Our target is a CopG family transcriptional regulator from Chloroflexineae: MQGRFTIPTRIYLEPAERERLLALLQREGRTLDDLVTALVTAHLAHAPEPSSEQRERAVGETVVGELHQRRTELRRLRFKLHDPHNEPPHWLRTMVSELETEISRLEVLQDRWT

We start from this 73-residue minibinder: SVLTLSELIQNVIKGFAQGVPEEEIERELRQIIKQQDPGVSDDELEFMADFIMRRAQSRYNFGLRIALAENNQ

The predicted pose of the binder on its target:
């Protein structure tokens, strides 16, 4: 079993929450990574183990969420492609193709899990 | 020697899997893009790097979720 690994993510906070967090980290002399790791670890220690049914439902929900995100990004990139005020980035068509391929794969998975 | 978009995304995913800090992964990615396209503007570089980092992050996290759900034995 692999020891420790990272999960990249983003945390979105209101400005007041951000200031409170930064003040807390400074007062305690801790990094954000240490705090988040401690919070997640503590939460997992008290969380019940998911059933097989709950795991399968979570996969289906994850696929639906990924499709929504990809389709939203694709719409945005297609809009940028037709923007008359800016020259498109060199890789824009390749980015669109990459998303279209990913969406197709996820649609196959969606059919399997729902 | 020029990496495709897909190869750049996979390179970032490997960095995540190896535990490389995200800021180091992004710094290297930006250097590779500049080396392959020296004429790239700062705005275009930011757009490309953001897309690649977001795609790689999504694929890596999605792969972890699927693996945990399917191969827990």
């Amino acid at each position: 079993m692999q020891g420790r690994f990272t999960i990249p993510t983003r945390i979105y906070l209101e400005p007041a929450e951000r200031e409170r967090l930064l003040a807390l980290l400074q007062r305690e002399g801790r990094t954000l990574d240490d705090l988040v790791t401690a919070l997640v670890t503590a939460h997992l220690a008290h969380a019940p183990e998911p059933s097989s049914e709950q795991r399968e439902r979570a996969v289906g929900e994850t696929v639906v969420g990924e499709l929504h995100q990809r389709r939203t990004e694709l719409r945005r990139l297609r809009f940028k492609l037709h923007d008359p005020h800016n020259e498109p980035p060199h890789w824009l068509r390749t980015m669109v193709s990459e998303l279209e391929t990913e969406i197709s794969r996820l649609e196959v998975l969606q059919d399997r899990w729902t | 020697s020029v990496l495709t978009l897909s190869e750049l995304i996979q390179n970032v995913i490997k960095g995540f899997a190896q535990g490389v800090p995200e800021e180091e992964i992004e710094r290297e990615l930006r250097q590779i893009i500049k080396q392959q396209d020296p004429g790239v503007s700062d705005d275009e570089l930011e757009f490309m790097a953001d897309f690649i980092m977001r795609r790689a992050q999504s694929r890596y996290n999605f792969g972890l979720r699927i693996a945990l759900a399917e191969n827990n034995q």

The site is mostly helical. The target offers a hydrophobic patch around W91, M95 and L99, a charged stretch including R70, E73, E98 and E102, and a surface running past T62 and V63 toward W113. The binder meets these with its first and third helices, and also touches target P8. Every structure and outcome we discuss is computed from a predicted interface rather than measured.

## Trial 1: R55->Q

The R55->Q variant shows improved predicted binding. Binder R55 forms salt bridges with target E73 and E102, but sits against the positively charged target R70. Glutamine gives up the bridges and hydrogen-bonds to R70. Relieving that repulsion may outweigh the loss, although binder R59 now comes near R70. This becomes the current lead.

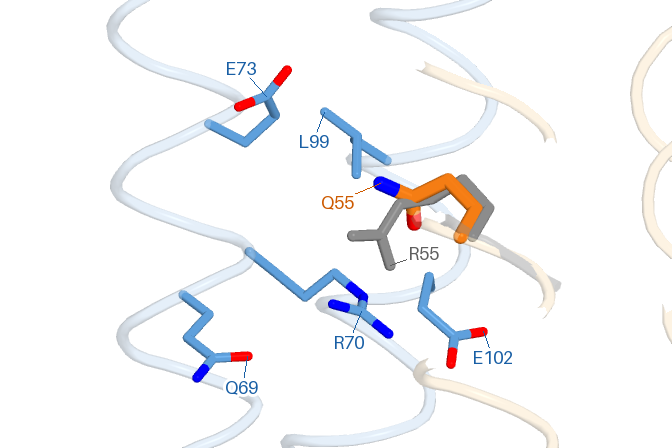
R55->Q beside target R70, E73 and E102, with the old side chain gray, the new one orange and target residues blue. The close-ups each come from a single predicted structure, whose polar contacts are dashed; the text counts only contacts that most of the models share.

## Trial 2: M48->R

Here we model M48->R, and it appears to leave binding unaffected. Both side chains rest against target W91 and M95, so arginine's long hydrocarbon stem may stand in for methionine. We keep M48.

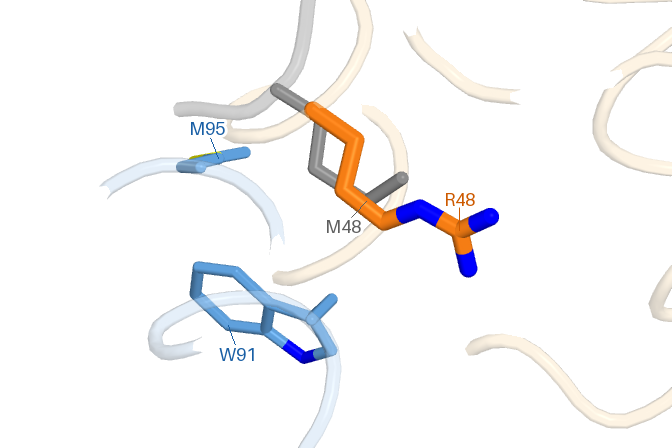
M48->R beside target W91 and M95.

## Trial 3: S58->G

Per the model, S58->G probably does not alter affinity. Serine only grazes target E66, Q69 and R70, and glycine still brushes E66 and R70, so there seems little to lose. Serine stays.

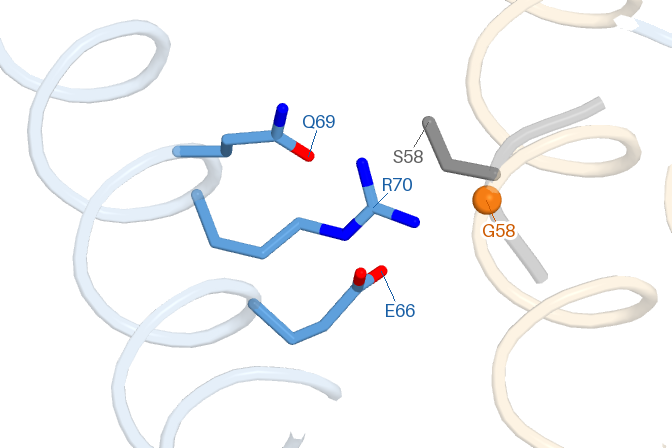
S58->G near target E66, Q69 and R70.

## Trial 4: N72->G

N72->G is likely a wash. Asparagine lies against the target's R55, while glycine reaches it through a backbone hydrogen bond. Binder Q55 and E70 lose their bonds to target R70 and R112, respectively, without evident net cost. We retain N72.

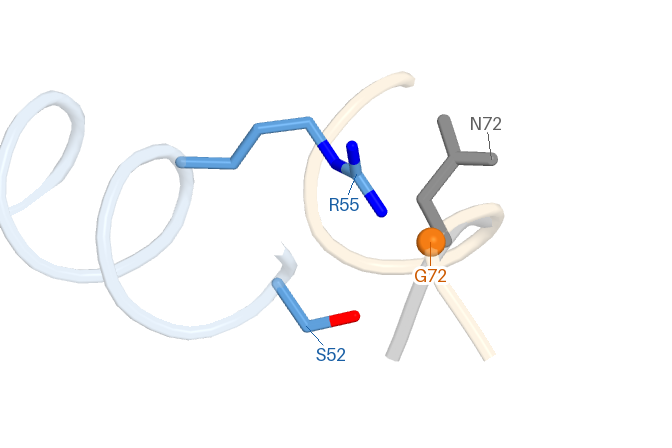
N72->G near target S52 and R55.

## Trial 5: F16->Y

In the F16->Y variant, the predicted interaction is preserved. Either ring meets target P8, apparently making the added hydroxyl unimportant. A backbone hydrogen bond to target T6 disappears, as does binder L64's contact with target F5. The current lead stands.

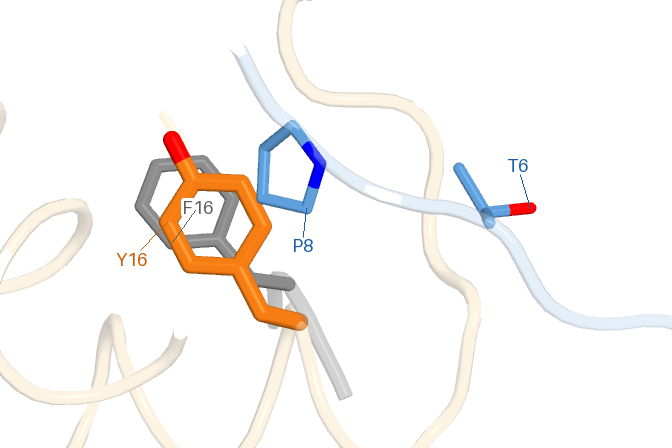
F16->Y beside target T6 and P8.

## Trial 6: F51->N

The F51->N variant shows reduced predicted binding. Phenylalanine covers target M95 and L99, whereas asparagine hydrogen-bonds to target R76. Binder L5, I9 and F47 also lose packing, and binder R54 approaches the like-charged R76. A small polar group seems a poor replacement on this hydrophobic patch, so we keep F51.

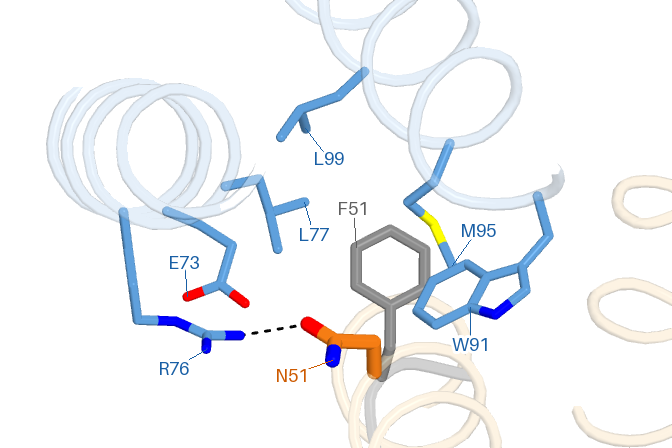
F51->N among target R76, M95 and L99.

## Trial 7: I9->Y/S58->Y

This time we model I9->Y/S58->Y, and it appears to impair binding severely. Beforehand, I9 leans on target E98 and S58 skims the surface near target R70. Afterward, the binder cannot be placed reliably. Two bulky rings may crowd the interface, but we cannot blame either individually. We take neither.

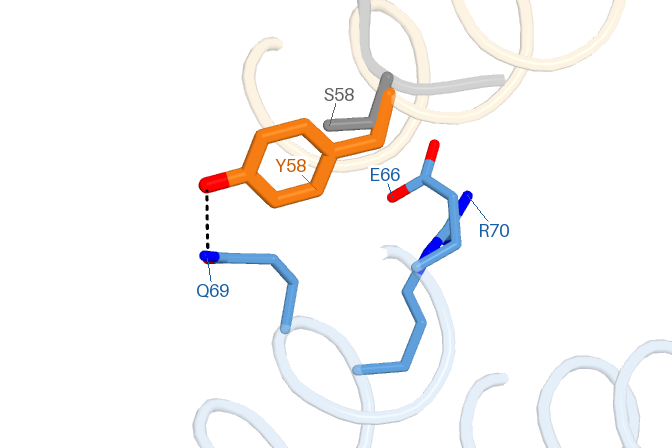
S58->Y near target E66, Q69 and R70.

## Trial 8: S6->I/F62->N

Per the model, S6->I/F62->N probably lowers affinity sharply. S6 hardly reaches target E98, while F62 contacts target T62, V63, E66, L106 and L109. The variant has no dependable bound arrangement. Losing the hydrophobic ring is a plausible cause, though the pair does not isolate it. Both mutations are dropped.

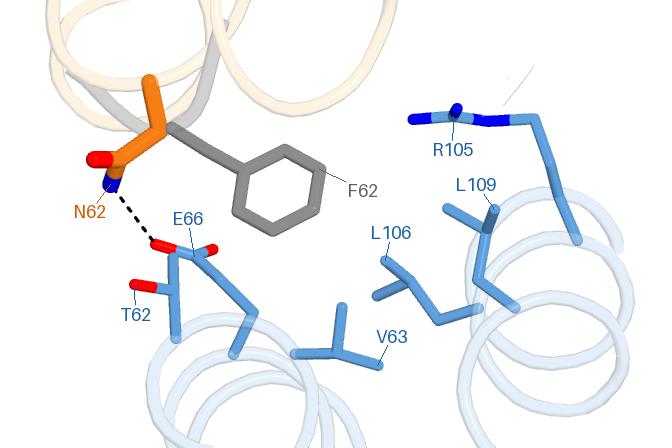
F62->N among target T62, V63, E66, L106 and L109.

## Trial 9: Q55->W

Q55->W is likely a setback. Tryptophan trades the hydrogen bond to target R70 for packing against target E98, L99 and E102. Meanwhile, binder I9 loses E98 and binder F51 loses L99, suggesting that the large ring displaces its neighbors. Glutamine stays.

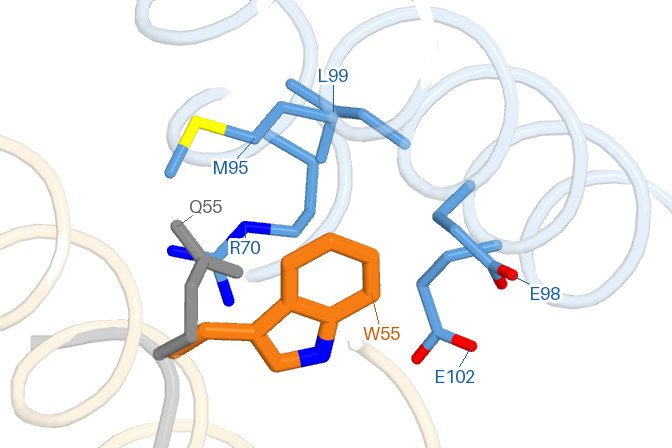
Q55->W among target R70, E98, L99 and E102.

## Trial 10: E44->Q

In the E44->Q variant, the modeled interaction holds steady. Glutamate lightly touches target P89 and W91, and glutamine is similarly loose beside target P89 and H90. Charge seems to matter little at this edge, and we retain E44.

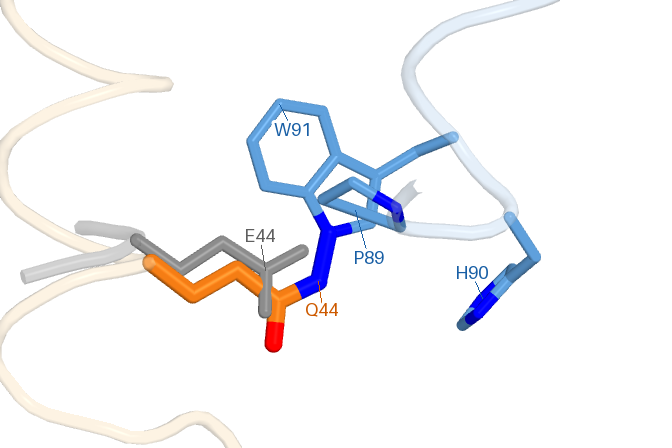
E44->Q near target P89, H90 and W91.

## Trial 11: Q73->V

The Q73->V variant shows essentially unchanged predicted binding. The binder's last residue shifts from grazing target E56 to grazing target R55, probably contributing little either way. We keep Q73.

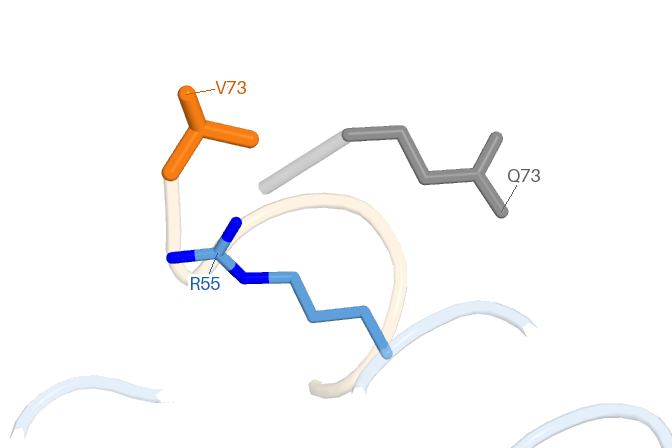
Q73->V near target R55, with the old binder laid onto the new pose.

## Trial 12: N61->H/L68->A

We next model N61->H/L68->A, and it appears to enhance binding. Histidine keeps asparagine's hydrogen bond to the backbone of target P8 and adds packing against target I7 and P8, while binder L64 loses target F5. Position 68 has no stable target contact before or after. The added packing may help, but we cannot separate the two mutations. Both enter the current lead.

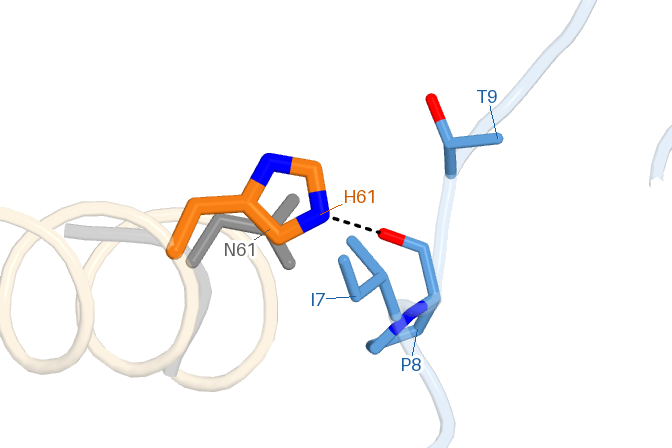
N61->H beside target I7, P8 and T9.

## Trial 13: L5->G

Per the model, L5->G probably lowers affinity drastically. Leucine sits against target T94, M95 and E98, and with glycine the binder's placement becomes uncertain. Glycine removes that packing surface and may also loosen the first helix. We keep L5.

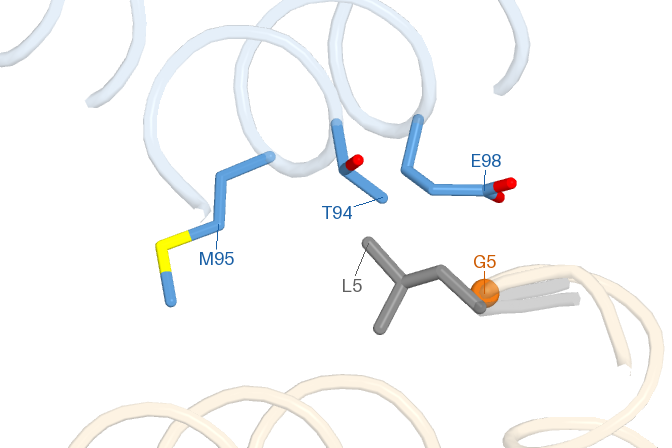
L5->G beside target T94, M95 and E98.

## Trial 14: F62->L

F62->L is likely a large improvement. Leucine retains target T62 and V63 but gives up the ring's contacts with target E66, L106 and L109. Binder A69 gains target E56, while binder Q55 and S58 lose hydrogen bonds to target R70. These contacts alone do not explain the gain. Perhaps a smaller, still hydrophobic side chain lets the helix settle better. This becomes the current lead.

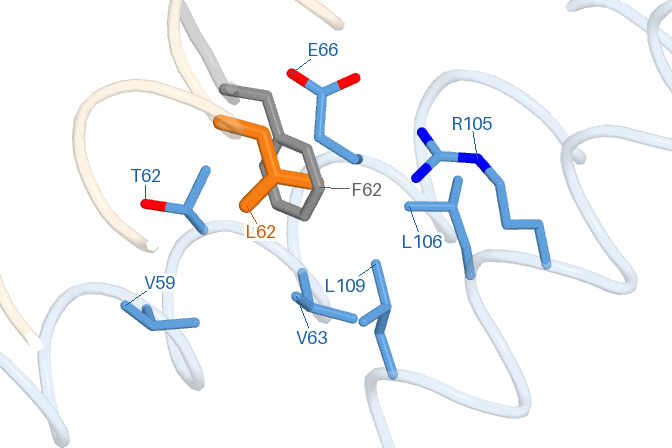
F62->L among target T62, V63, E66, L106 and L109.

## Trial 15: F47->L/H61->K

In the F47->L/H61->K variant, the computed interaction is maintained. Position 47 moves from target M95 to W91, staying on the hydrophobic patch. H61 has no lasting target contact in the current lead, and lysine only brushes target P8, so little seems at stake there. Neither mutation is kept.

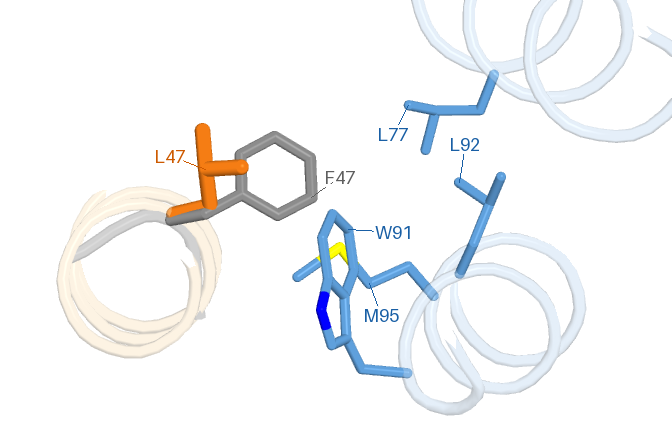
F47->L near target L77, W91, L92 and M95.

## Trial 16: S58->G

Made on the current lead, the S58->G variant again shows unchanged predicted binding. Serine skims target E66 and R70, glycine skims only E66, and binder Q55 regains its hydrogen bond to R70. The hydroxyl looks dispensable, but removing it offers no advantage, so S58 stays.

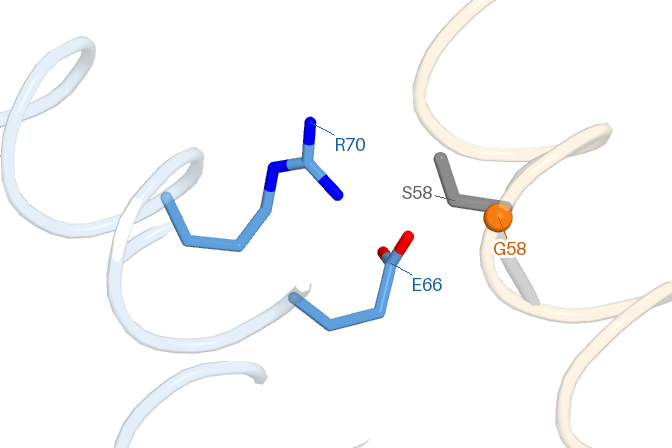
S58->G near target E66 and R70.

## Trial 17: Y60->Q/A69->L

Now we model Y60->Q/A69->L, and it appears to impair binding greatly. Position 60 goes from no stable contact to grazing target P8. Leucine at 69 meets the same target residues as alanine, R55, E56 and W113, but binder I66 loses target V59 and binder E70 loses W113. Extra bulk may lift the helix end, although losing tyrosine could also matter. We discard both.

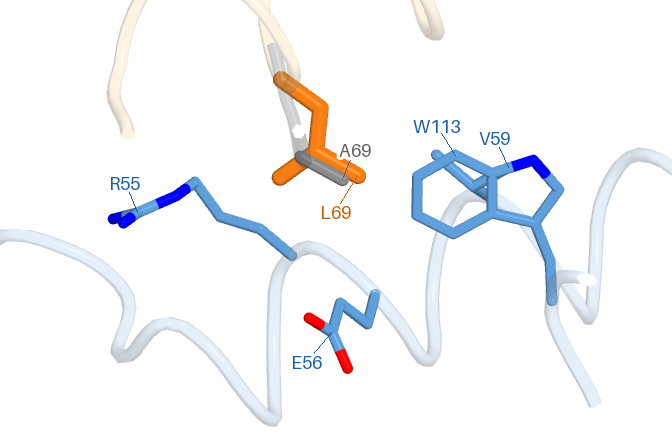
A69->L among target R55, E56, V59 and W113.

## Trial 18: Q57->R

Per the model, Q57->R probably leaves affinity where it is. Glutamine has no persistent contact, while arginine reaches target P8 and approaches the like-charged target R10. Binder D50 gains a salt bridge to R10, so attraction and repulsion may cancel. We retain Q57.

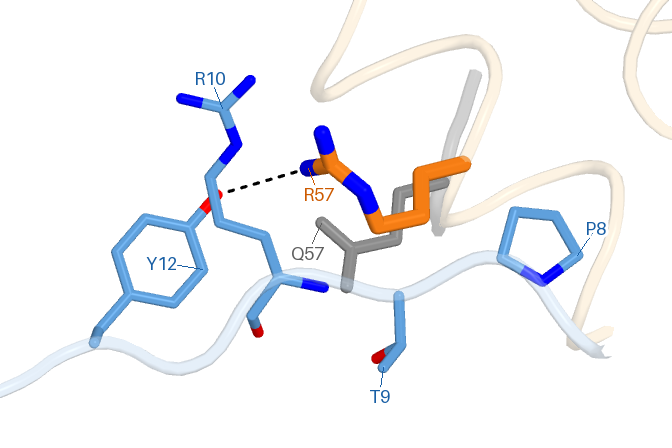
Q57->R near target P8, T9, R10 and Y12.

## Trial 19: R65->P

R65->P is likely a major setback. Arginine lies along target T62 and hydrogen-bonds to it, whereas proline merely grazes target V59. Binder A69 also loses target R55 and E56. Proline cannot donate a helical backbone hydrogen bond, so it may distort this segment as well as remove contacts. R65 stays.

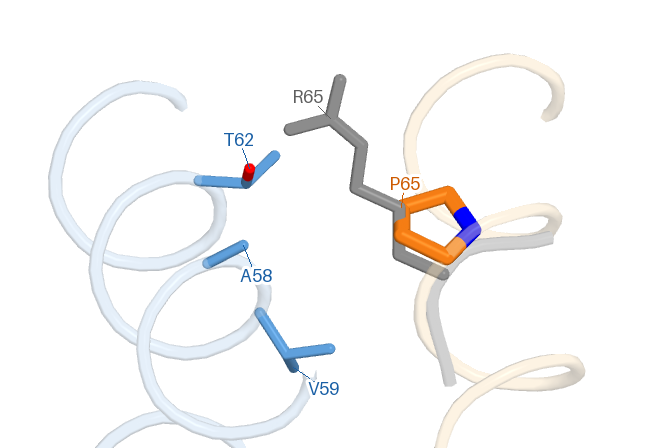
R65->P near target A58, V59 and T62.

## What this target wants

The best design overall carries R55->Q/N61->H/F62->L/L68->A and is predicted to bind far better than the start, with a confidently modeled interface: SVLTLSELIQNVIKGFAQGVPEEEIERELRQIIKQQDPGVSDDELEFMADFIMRQAQSRYHLGLRIAAAENNQ

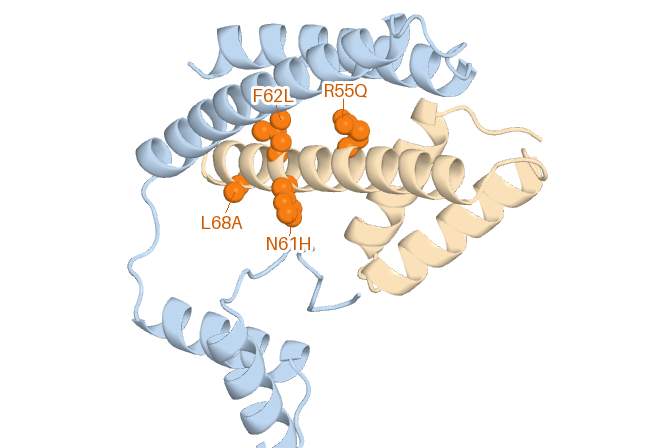
The whole final complex, with the target pale blue, the binder pale orange and side chains that differ from the start as orange spheres.

The predictions favor hydrophobic cover around target W91, M95 and L99. Binder L5 and F51 have the clearest support, with I9, F47 and M48 packing alongside. Position 48 also tolerates arginine, and 47 accepts leucine in the pair tried.

Across the charged stretch, they favor neutral, polar glutamine at binder position 55 over arginine or tryptophan. In the final model it hydrogen-bonds to target E73. Binder R54 forms a salt bridge with that same glutamate, and binder R59 pairs with target E98 and E102.

Farther along, they strongly favor leucine over phenylalanine at binder position 62, against target T62 and V63, even though it touches less. Binder R65 holds target T62, and binder I66, A69 and E70 extend the interface across target V59, L109, R112 and W113. Binder H61 and A68 are favored only as a pair, and neither has a steady final contact.

The predictions argue against glycine at binder position 5, asparagine at 51, tryptophan at 55 and proline at 65. Paired mutations suggest, less firmly, avoiding a polar residue at 62 and extra bulk at 9, 58 or 69. In these models, a side chain earns its place by fitting the surface while leaving its neighbors' packing intact.